An antibody Fv against a Bacteroidota glyoxalase-family protein

The starting design was an antibody Fv that sat across the strands and loops of a glyoxalase/bleomycin resistance protein/dioxygenase from Bacteroidota, with VL reaching a neighboring helix. All structures and outcomes described here were predicted by computation, and none was tested experimentally.

Target sequence: MKAIENIILPVSNQNISKEFYLKLGFQIVIEVDMGEGHQWIQLGLNDQYTTIALLKNWPYSKLVAGSFQGLILETDDIYREKEELERKGIYMSEIRETRSGKIAFIKDPDDNGLTIHQFIFRSQLNNLKK

Starting design: VH: QVQLVQSGAEVKKPGASVKVSCKASGYLNSNDIFNWMRQAPGQGLEWMGWIFVLFNLPKYADKFQGRVTFTLDTSISTAYMELSRLRSDDTAVYYCARRSPRTNSLAYWGQGTLVTVSS VL: DVVMTQSPLSLPVTLGQPASISCRSSQSAVKEYEQNLRHWYLQKPGQSPQLLIYKLSERASGVPDRFSGSGSGTDFTLKISRVEAEDVGVYYCMQNLNQIPTFGQGTKLEIK

Predicted structure:
Amino acid sequence: MKAIENIILPVSNQNISKEFYLKLGFQIVIEVDMGEGHQWIQLGLNDQYTTIALLKNWPYSKLVAGSFQGLILETDDIYREKEELERKGIYMSEIRETRSGKIAFIKDPDDNGLTIHQFIFRSQLNNLKK
Amino acid sequence: QVQLVQSGAEVKKPGASVKVSCKASGYLNSNDIFNWMRQAPGQGLEWMGWIFVLFNLPKYADKFQGRVTFTLDTSISTAYMELSRLRSDDTAVYYCARRSPRTNSLAYWGQGTLVTVSS
Amino acid sequence: DVVMTQSPLSLPVTLGQPASISCRSSQSAVKEYEQNLRHWYLQKPGQSPQLLIYKLSERASGVPDRFSGSGSGTDFTLKISRVEAEDVGVYYCMQNLNQIPTFGQGTKLEIK
């Protein structure tokens, strides 16, 4: 395997979901009409190779819109991220401390779950100061 | 980063076709989108279309639909633009450019290929 | 369908003086994220176009801080705080809406 190329997110309304992920900082890689009322909407984040696609009625999947809970997005500053997203009308949960840093949760328009994670490496010396 | 090197200048007669190549110095990614523009002498930039690598899927500007064809040869990291039934007003410098996914801008441009159409 | 209209089309400027170039989109309304689809290019004489400003206001690598971009609604602007001789060329605004790049007509900046 060379790379994770693309991850399919199940959505009910591709345009509504597109607007949401654009507010998160995703950018359109491509958006094309595939016929029969279906569009291919593929979004990228920064210079990363891996993209997501927002698909309605994805074949060969039992996932329904709103059931995808496995996307974790990294941020350098989760408090600044929360402030910016809330200004754009996106609710972020309270920020929680974990062993690997800080996390919070958001939901897309179909209630697909996303985790926002600020990674903080905790050295043995920092832990001993407690 | 990707560098784009285009084929050399060409002189054509009306009614002929021209095929311009655009070679990337590195690996083509499936998410790459190669745009084609032209610039007539003393004129502005005109978008001709793009090709999306993942689906080998071209999109043509309406003005060029039916006269232009975009193709890829991924084995040599090269995009091609072929313009048929050339007219004297097709005289221009032709550019390829790669769209940056990060900025959604045309961040990387080829050096340009002058195509002169004269009788 | 979107048309980008630049003003002015010719811009003679005295060295060291400021310059301003405007661009207007024919869209009836502009969403906040669409501001990130707006870019400026400089084509110096005999060269390919070069990205100057991306995502409305971000300077490309190597671009001096005398260049700045701003905008709201259908209008966006490139400003040069103090024009230098190396700034001569044709400036293009561009918007990449729906993956269709649309260029303005170009503004030729010249030193008086």

Numbering is sequential along each chain, and residues without a VH or VL label belong to the target. In the starting model, VH Trp50, Phe52, Phe55 and Leu57 covered a hydrophobic patch formed by target Ile30, Val32 and Trp40. VH Arg99 and VL Gln99 hydrogen-bonded to the target backbone at Ile28, Val29 and Glu31, while VH Asn31 met Gln42 and VL Tyr33 lay against the helix.

The first variant, VH F55L, replaced a ring that rested on Trp40. It was predicted to bind more avidly than the start and became the best design so far. The leucine touched both Met34 and Trp40, suggesting that a branched aliphatic side chain fitted this nonpolar surface well.

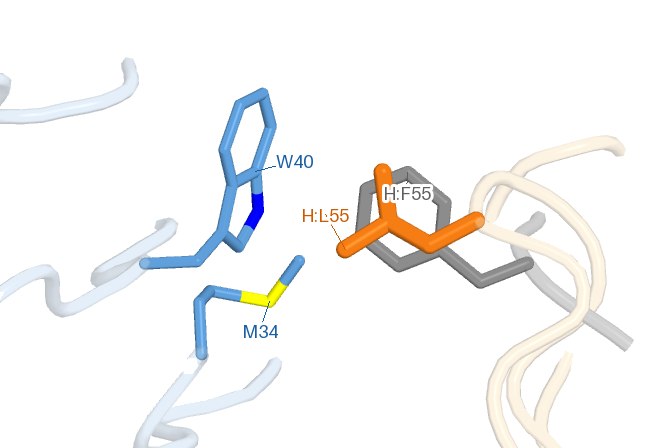
VH F55L beside target Met34 and Trp40, with the old side chain gray, the new one orange and target residues blue. Throughout, dashed lines are the polar contacts of just the one model drawn; some don't hold up in repeat predictions, and the text doesn't count them.

VH R102Y removed an arginine that formed a salt bridge with Asp47. Swapped into the best design so far, it left predicted binding about the same and was not kept. Tyrosine preserved the backbone hydrogen bond to Gln27 and lay against Asn46 and Asp47, so the charge appeared dispensable.

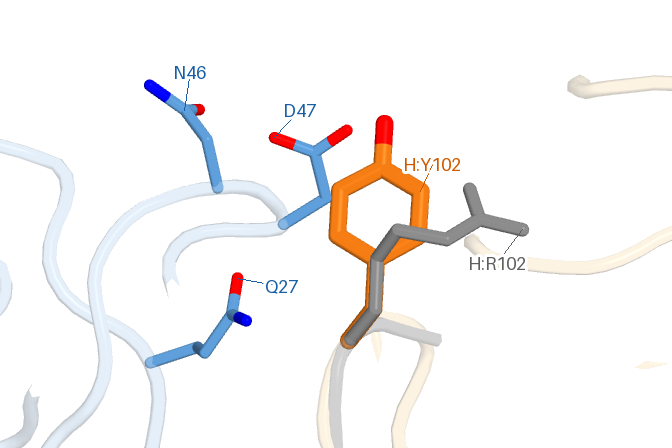
VH R102Y with target Gln27, Asn46 and Asp47.

VL Q99Y replaced a glutamine that touched Ile30 and Glu31 and bonded to the latter's backbone. It was judged neutral for predicted binding and set aside. The ring leaned on Ile28 and Glu31, perhaps compensating for the lost hydrogen bond.

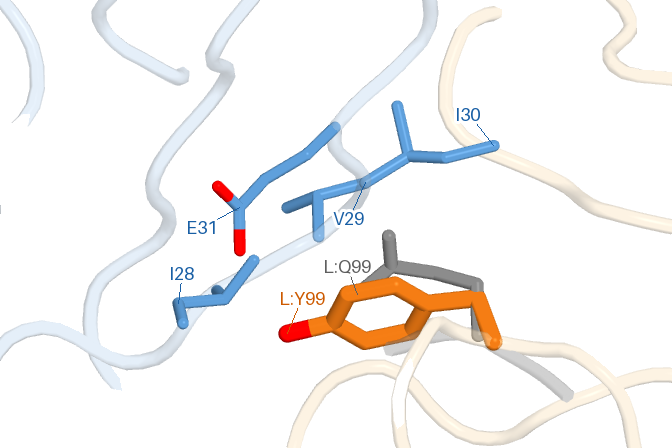
VL Q99Y along target Ile28 to Glu31.

VH R99K exchanged the arginine bonded to the Val29 backbone for another cation. The computed verdict was a loss. The model could not place this variant reliably, but a plausible inference is that lysine lacked the reach and multiple hydrogen-bond donors of the guanidinium group.

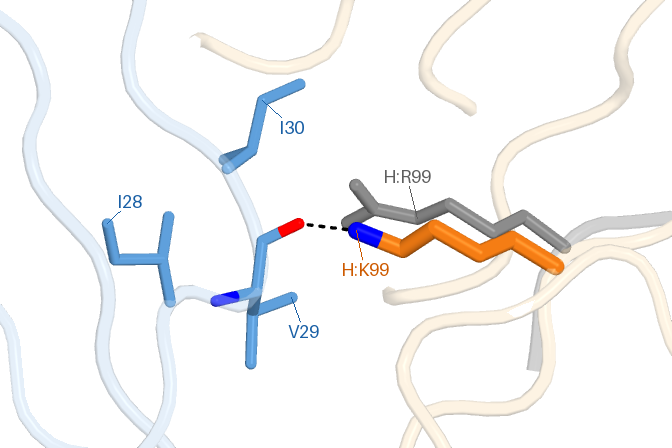
VH R99K near target Ile28, Val29 and Ile30.

VH F52I replaced a ring lying against Ile30. Its predicted effect was neutral, and phenylalanine stayed. Isoleucine still reached Ile30, although VH Ile33, VH Trp50 and VL Gln99 no longer did, and VH Asn31 gained contact with Val29. Either hydrophobic shape seemed acceptable.

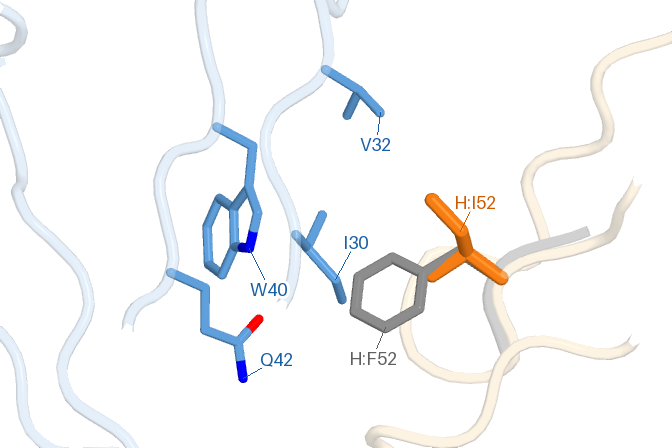
VH F52I among target Ile30, Val32, Trp40 and Gln42.

VH N31Q lengthened an amide that hydrogen-bonded to Gln42. Predicted binding was impaired. Glutamine bonded to the Tyr49 backbone instead, and VH Ser30 lost contact with Glu5. The extra methylene probably put the amide out of register with Gln42.

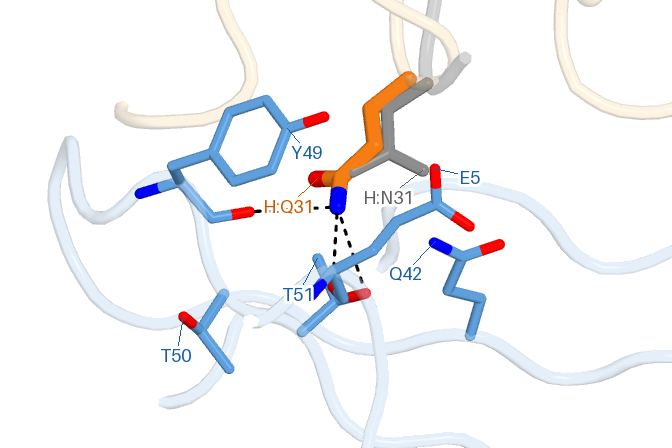
VH N31Q with target Glu5, Gln42 and Tyr49.

VH L57W + VL Y33H changed a leucine resting on Val32 and a tyrosine resting on Leu22. The variant was expected to bind about as avidly as the best design so far and was not adopted. Tryptophan spanned Val32 and Met34, histidine made no lasting contact, and the salt bridge from VL Lys31 to Glu19 disappeared. Gains and losses may have cancelled.

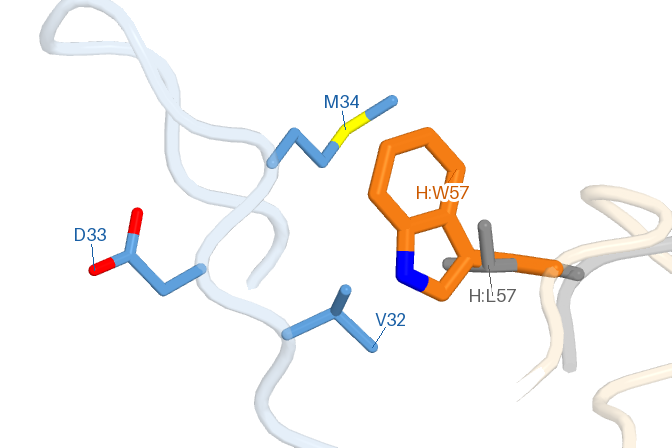
VH L57W beside target Val32, Asp33 and Met34.

VL Y33D + VL Q99N altered the same tyrosine along with the glutamine bonded to the Glu31 backbone. Together the replacements weakened modelled binding. Aspartate found no stable partner, asparagine only grazed Ile30 and Glu31, and VL Lys31 again lost its salt bridge. Both side chains may have been too short, although their effects could not be separated.

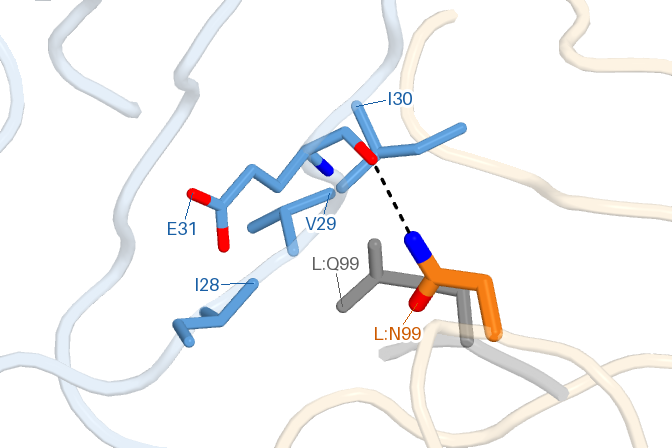
VL Q99N along target Ile28 to Glu31.

VH P101L replaced a proline in glancing contact with Gln27. It counted as neutral for predicted binding, and proline was retained. Leucine touched Gln27, Val29, Gly44 and Asn46, and new hydrogen bonds linked its loop to Ile28 and Asp47. The contacts did not explain why this richer interface brought no gain.

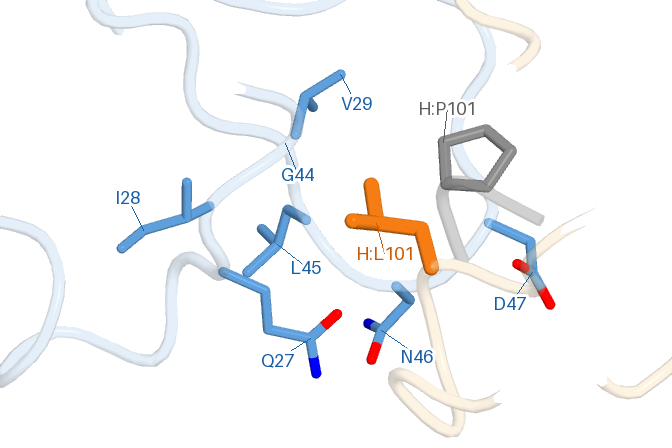
VH P101L among target Gln27, Val29, Gly44, Asn46 and Asp47.

VH N29T + VL Y33R replaced an asparagine that brushed Tyr49 and the tyrosine on Leu22. The computed verdict was neutral, and neither was carried forward. Threonine settled on Tyr49 and arginine on Leu22, while the salt bridges to Asp47 and Glu19 were lost. Arginine's long aliphatic stem may have stood in for the ring.

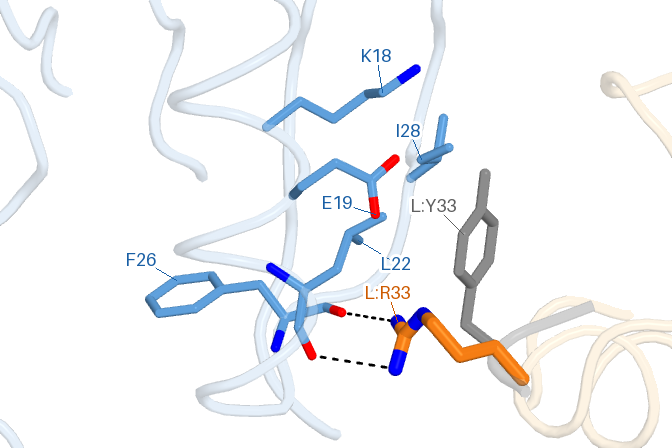
VL Y33R near target Lys18, Glu19, Leu22 and Ile28.

VH P101E + VL Q99K put charges in place of the proline near Gln27 and the glutamine on Ile30 and Glu31. The predicted effect was strongly unfavorable, and no dependable binding geometry emerged. Glutamate may have been repelled by Asp47, or lysine may have been a poor substitute for the amide, but neither replacement was tried alone.

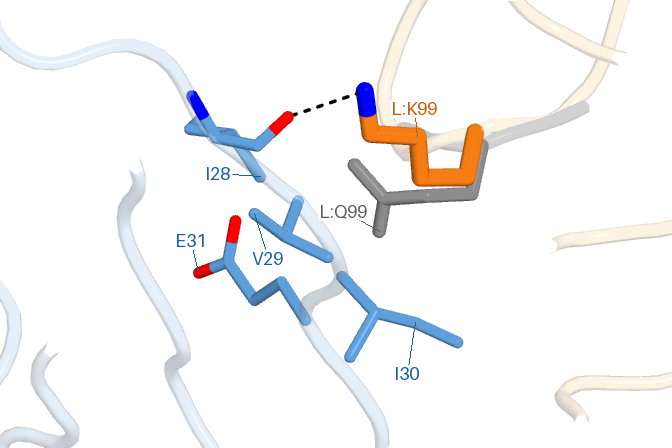
VL Q99K along target Ile28 to Glu31.

VH L55F + VH N104Q changed the leucine on Met34 and Trp40 and an asparagine bonded to the Ile28 backbone. Predicted binding improved, making this the best design so far. Both new residues kept their predecessors' partners. With phenylalanine restored, only VH N104Q distinguished this design from the start, which pointed to glutamine as the source of the gain, perhaps through better hydrogen-bond geometry.

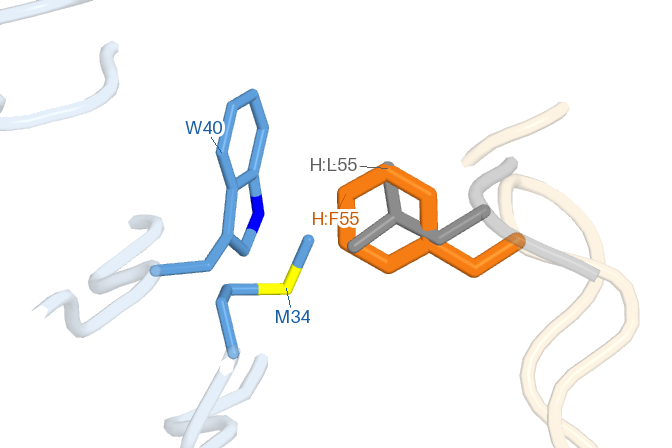
VH L55F beside target Met34 and Trp40.

VH S100H replaced a serine hydrogen-bonded to Asp47. The variant was predicted to bind far less avidly than the best design so far. Histidine held no consistent contact, and VH Asn31 lost its bond to the Tyr49 backbone, although contacts with Ile28 and Glu19 appeared elsewhere. The ring was probably too bulky to take over the hydroxyl's role.

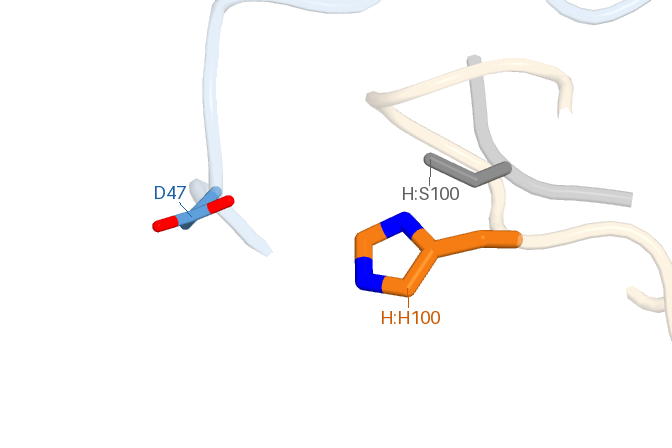
VH S100H beside target Asp47.

VH F55V + VH R99E shrank the residue on Met34 and Trp40 and reversed the charge of the one bonded to the Ile28 and Val29 backbone. The pair severely impaired modelled binding and left the Fv without a reliable placement. Glutamate cannot donate hydrogen bonds to backbone carbonyls, a likely cause given the earlier lysine result, though valine may have contributed.

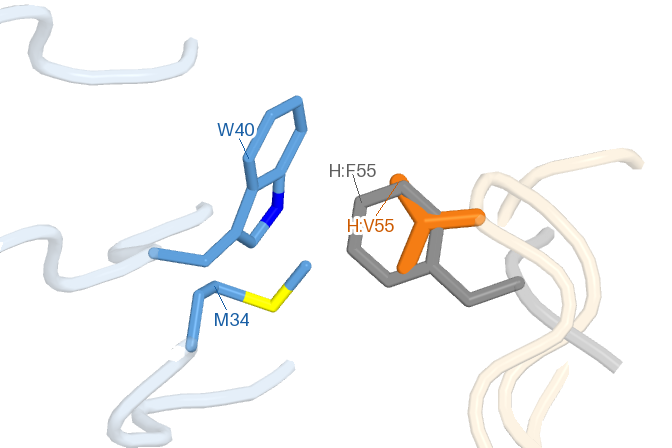
VH F55V beside target Met34 and Trp40.

VL Y33L replaced a tyrosine that by now hydrogen-bonded to Lys18 and Glu31 and lay against Lys18, Leu22 and Ile28. It was judged a loss for predicted binding. Leucine touched only Glu19. Losing that network probably mattered, although histidine and arginine had been tolerated in paired replacements when the tyrosine was less engaged.

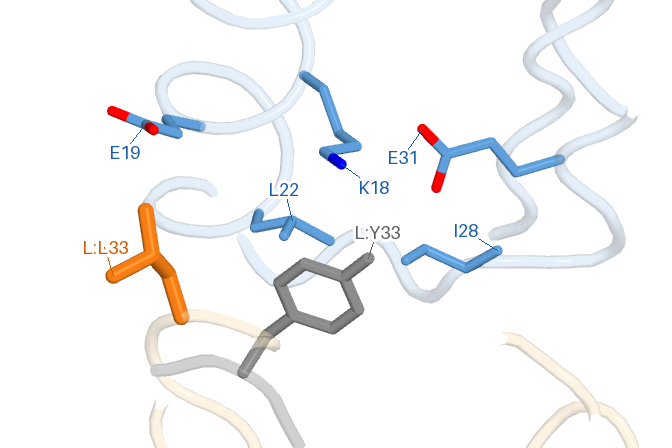
VL Y33L among target Lys18, Glu19, Leu22, Ile28 and Glu31.

VH L54K replaced a leucine lying on Trp40. The computed verdict was a gain, and the replacement was kept. Lysine maintained the Trp40 contact and added a salt bridge with Glu5. Its methylenes apparently did the leucine's job while its charged tip reached the nearby carboxylate.

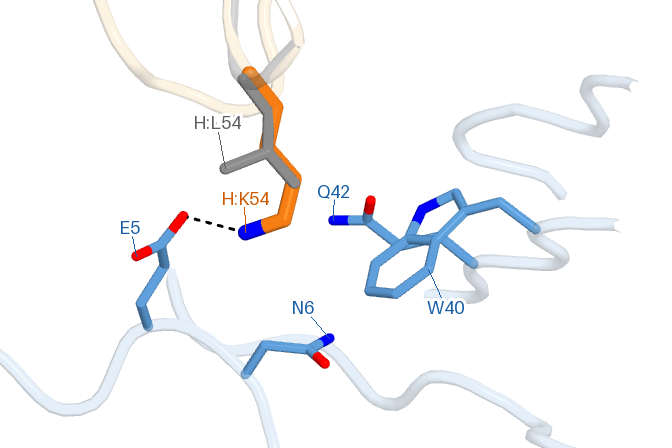
VH L54K with target Glu5, Asn6, Trp40 and Gln42.

This last variant was the best overall and differed from the start by VH L54K + VH N104Q. It was predicted to bind far better than the start, with moderate confidence in the modelled interface.

Final design: VH: QVQLVQSGAEVKKPGASVKVSCKASGYLNSNDIFNWMRQAPGQGLEWMGWIFVKFNLPKYADKFQGRVTFTLDTSISTAYMELSRLRSDDTAVYYCARRSPRTQSLAYWGQGTLVTVSS VL: DVVMTQSPLSLPVTLGQPASISCRSSQSAVKEYEQNLRHWYLQKPGQSPQLLIYKLSERASGVPDRFSGSGSGTDFTLKISRVEAEDVGVYYCMQNLNQIPTFGQGTKLEIK

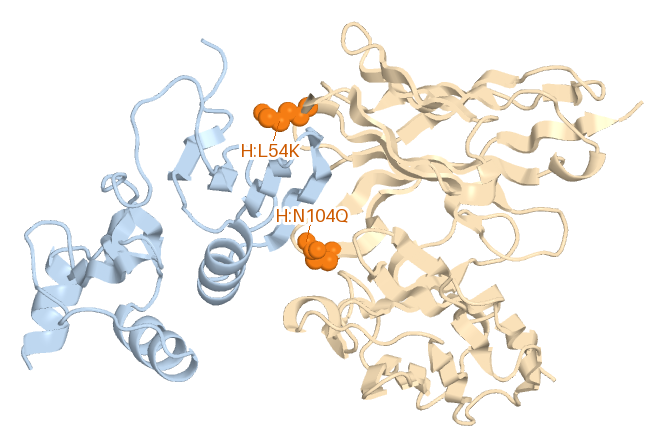
The whole final complex, with the target pale blue, the binder pale orange and the side chains of VH L54K and VH N104Q as orange spheres.

The predictions favored a binder that hydrogen-bonded to the target backbone from Ile28 to Glu31, using arginine at VH 99 and glutamine at VH 104 and VL 99, although tyrosine was tolerated at the last. They favored hydrophobic cover for Ile30, Val32, Met34 and Trp40 from VH 50, 52, 55 and 57, with some latitude in shape. Around that core, they preferred asparagine at VH 31 for Gln42, a small hydroxyl at VH 100 for Asp47, tyrosine at VL 33 for the helix, and lysine at VH 54 to span Trp40 and Glu5. They disfavored replacing VH Arg99, even with lysine, as well as lengthening VH Asn31, enlarging VH Ser100 to histidine and putting leucine at VL 33. Shortening VL 33 and VL 99 together, or pairing glutamate at VH 101 with lysine at VL 99, was also predicted to weaken binding.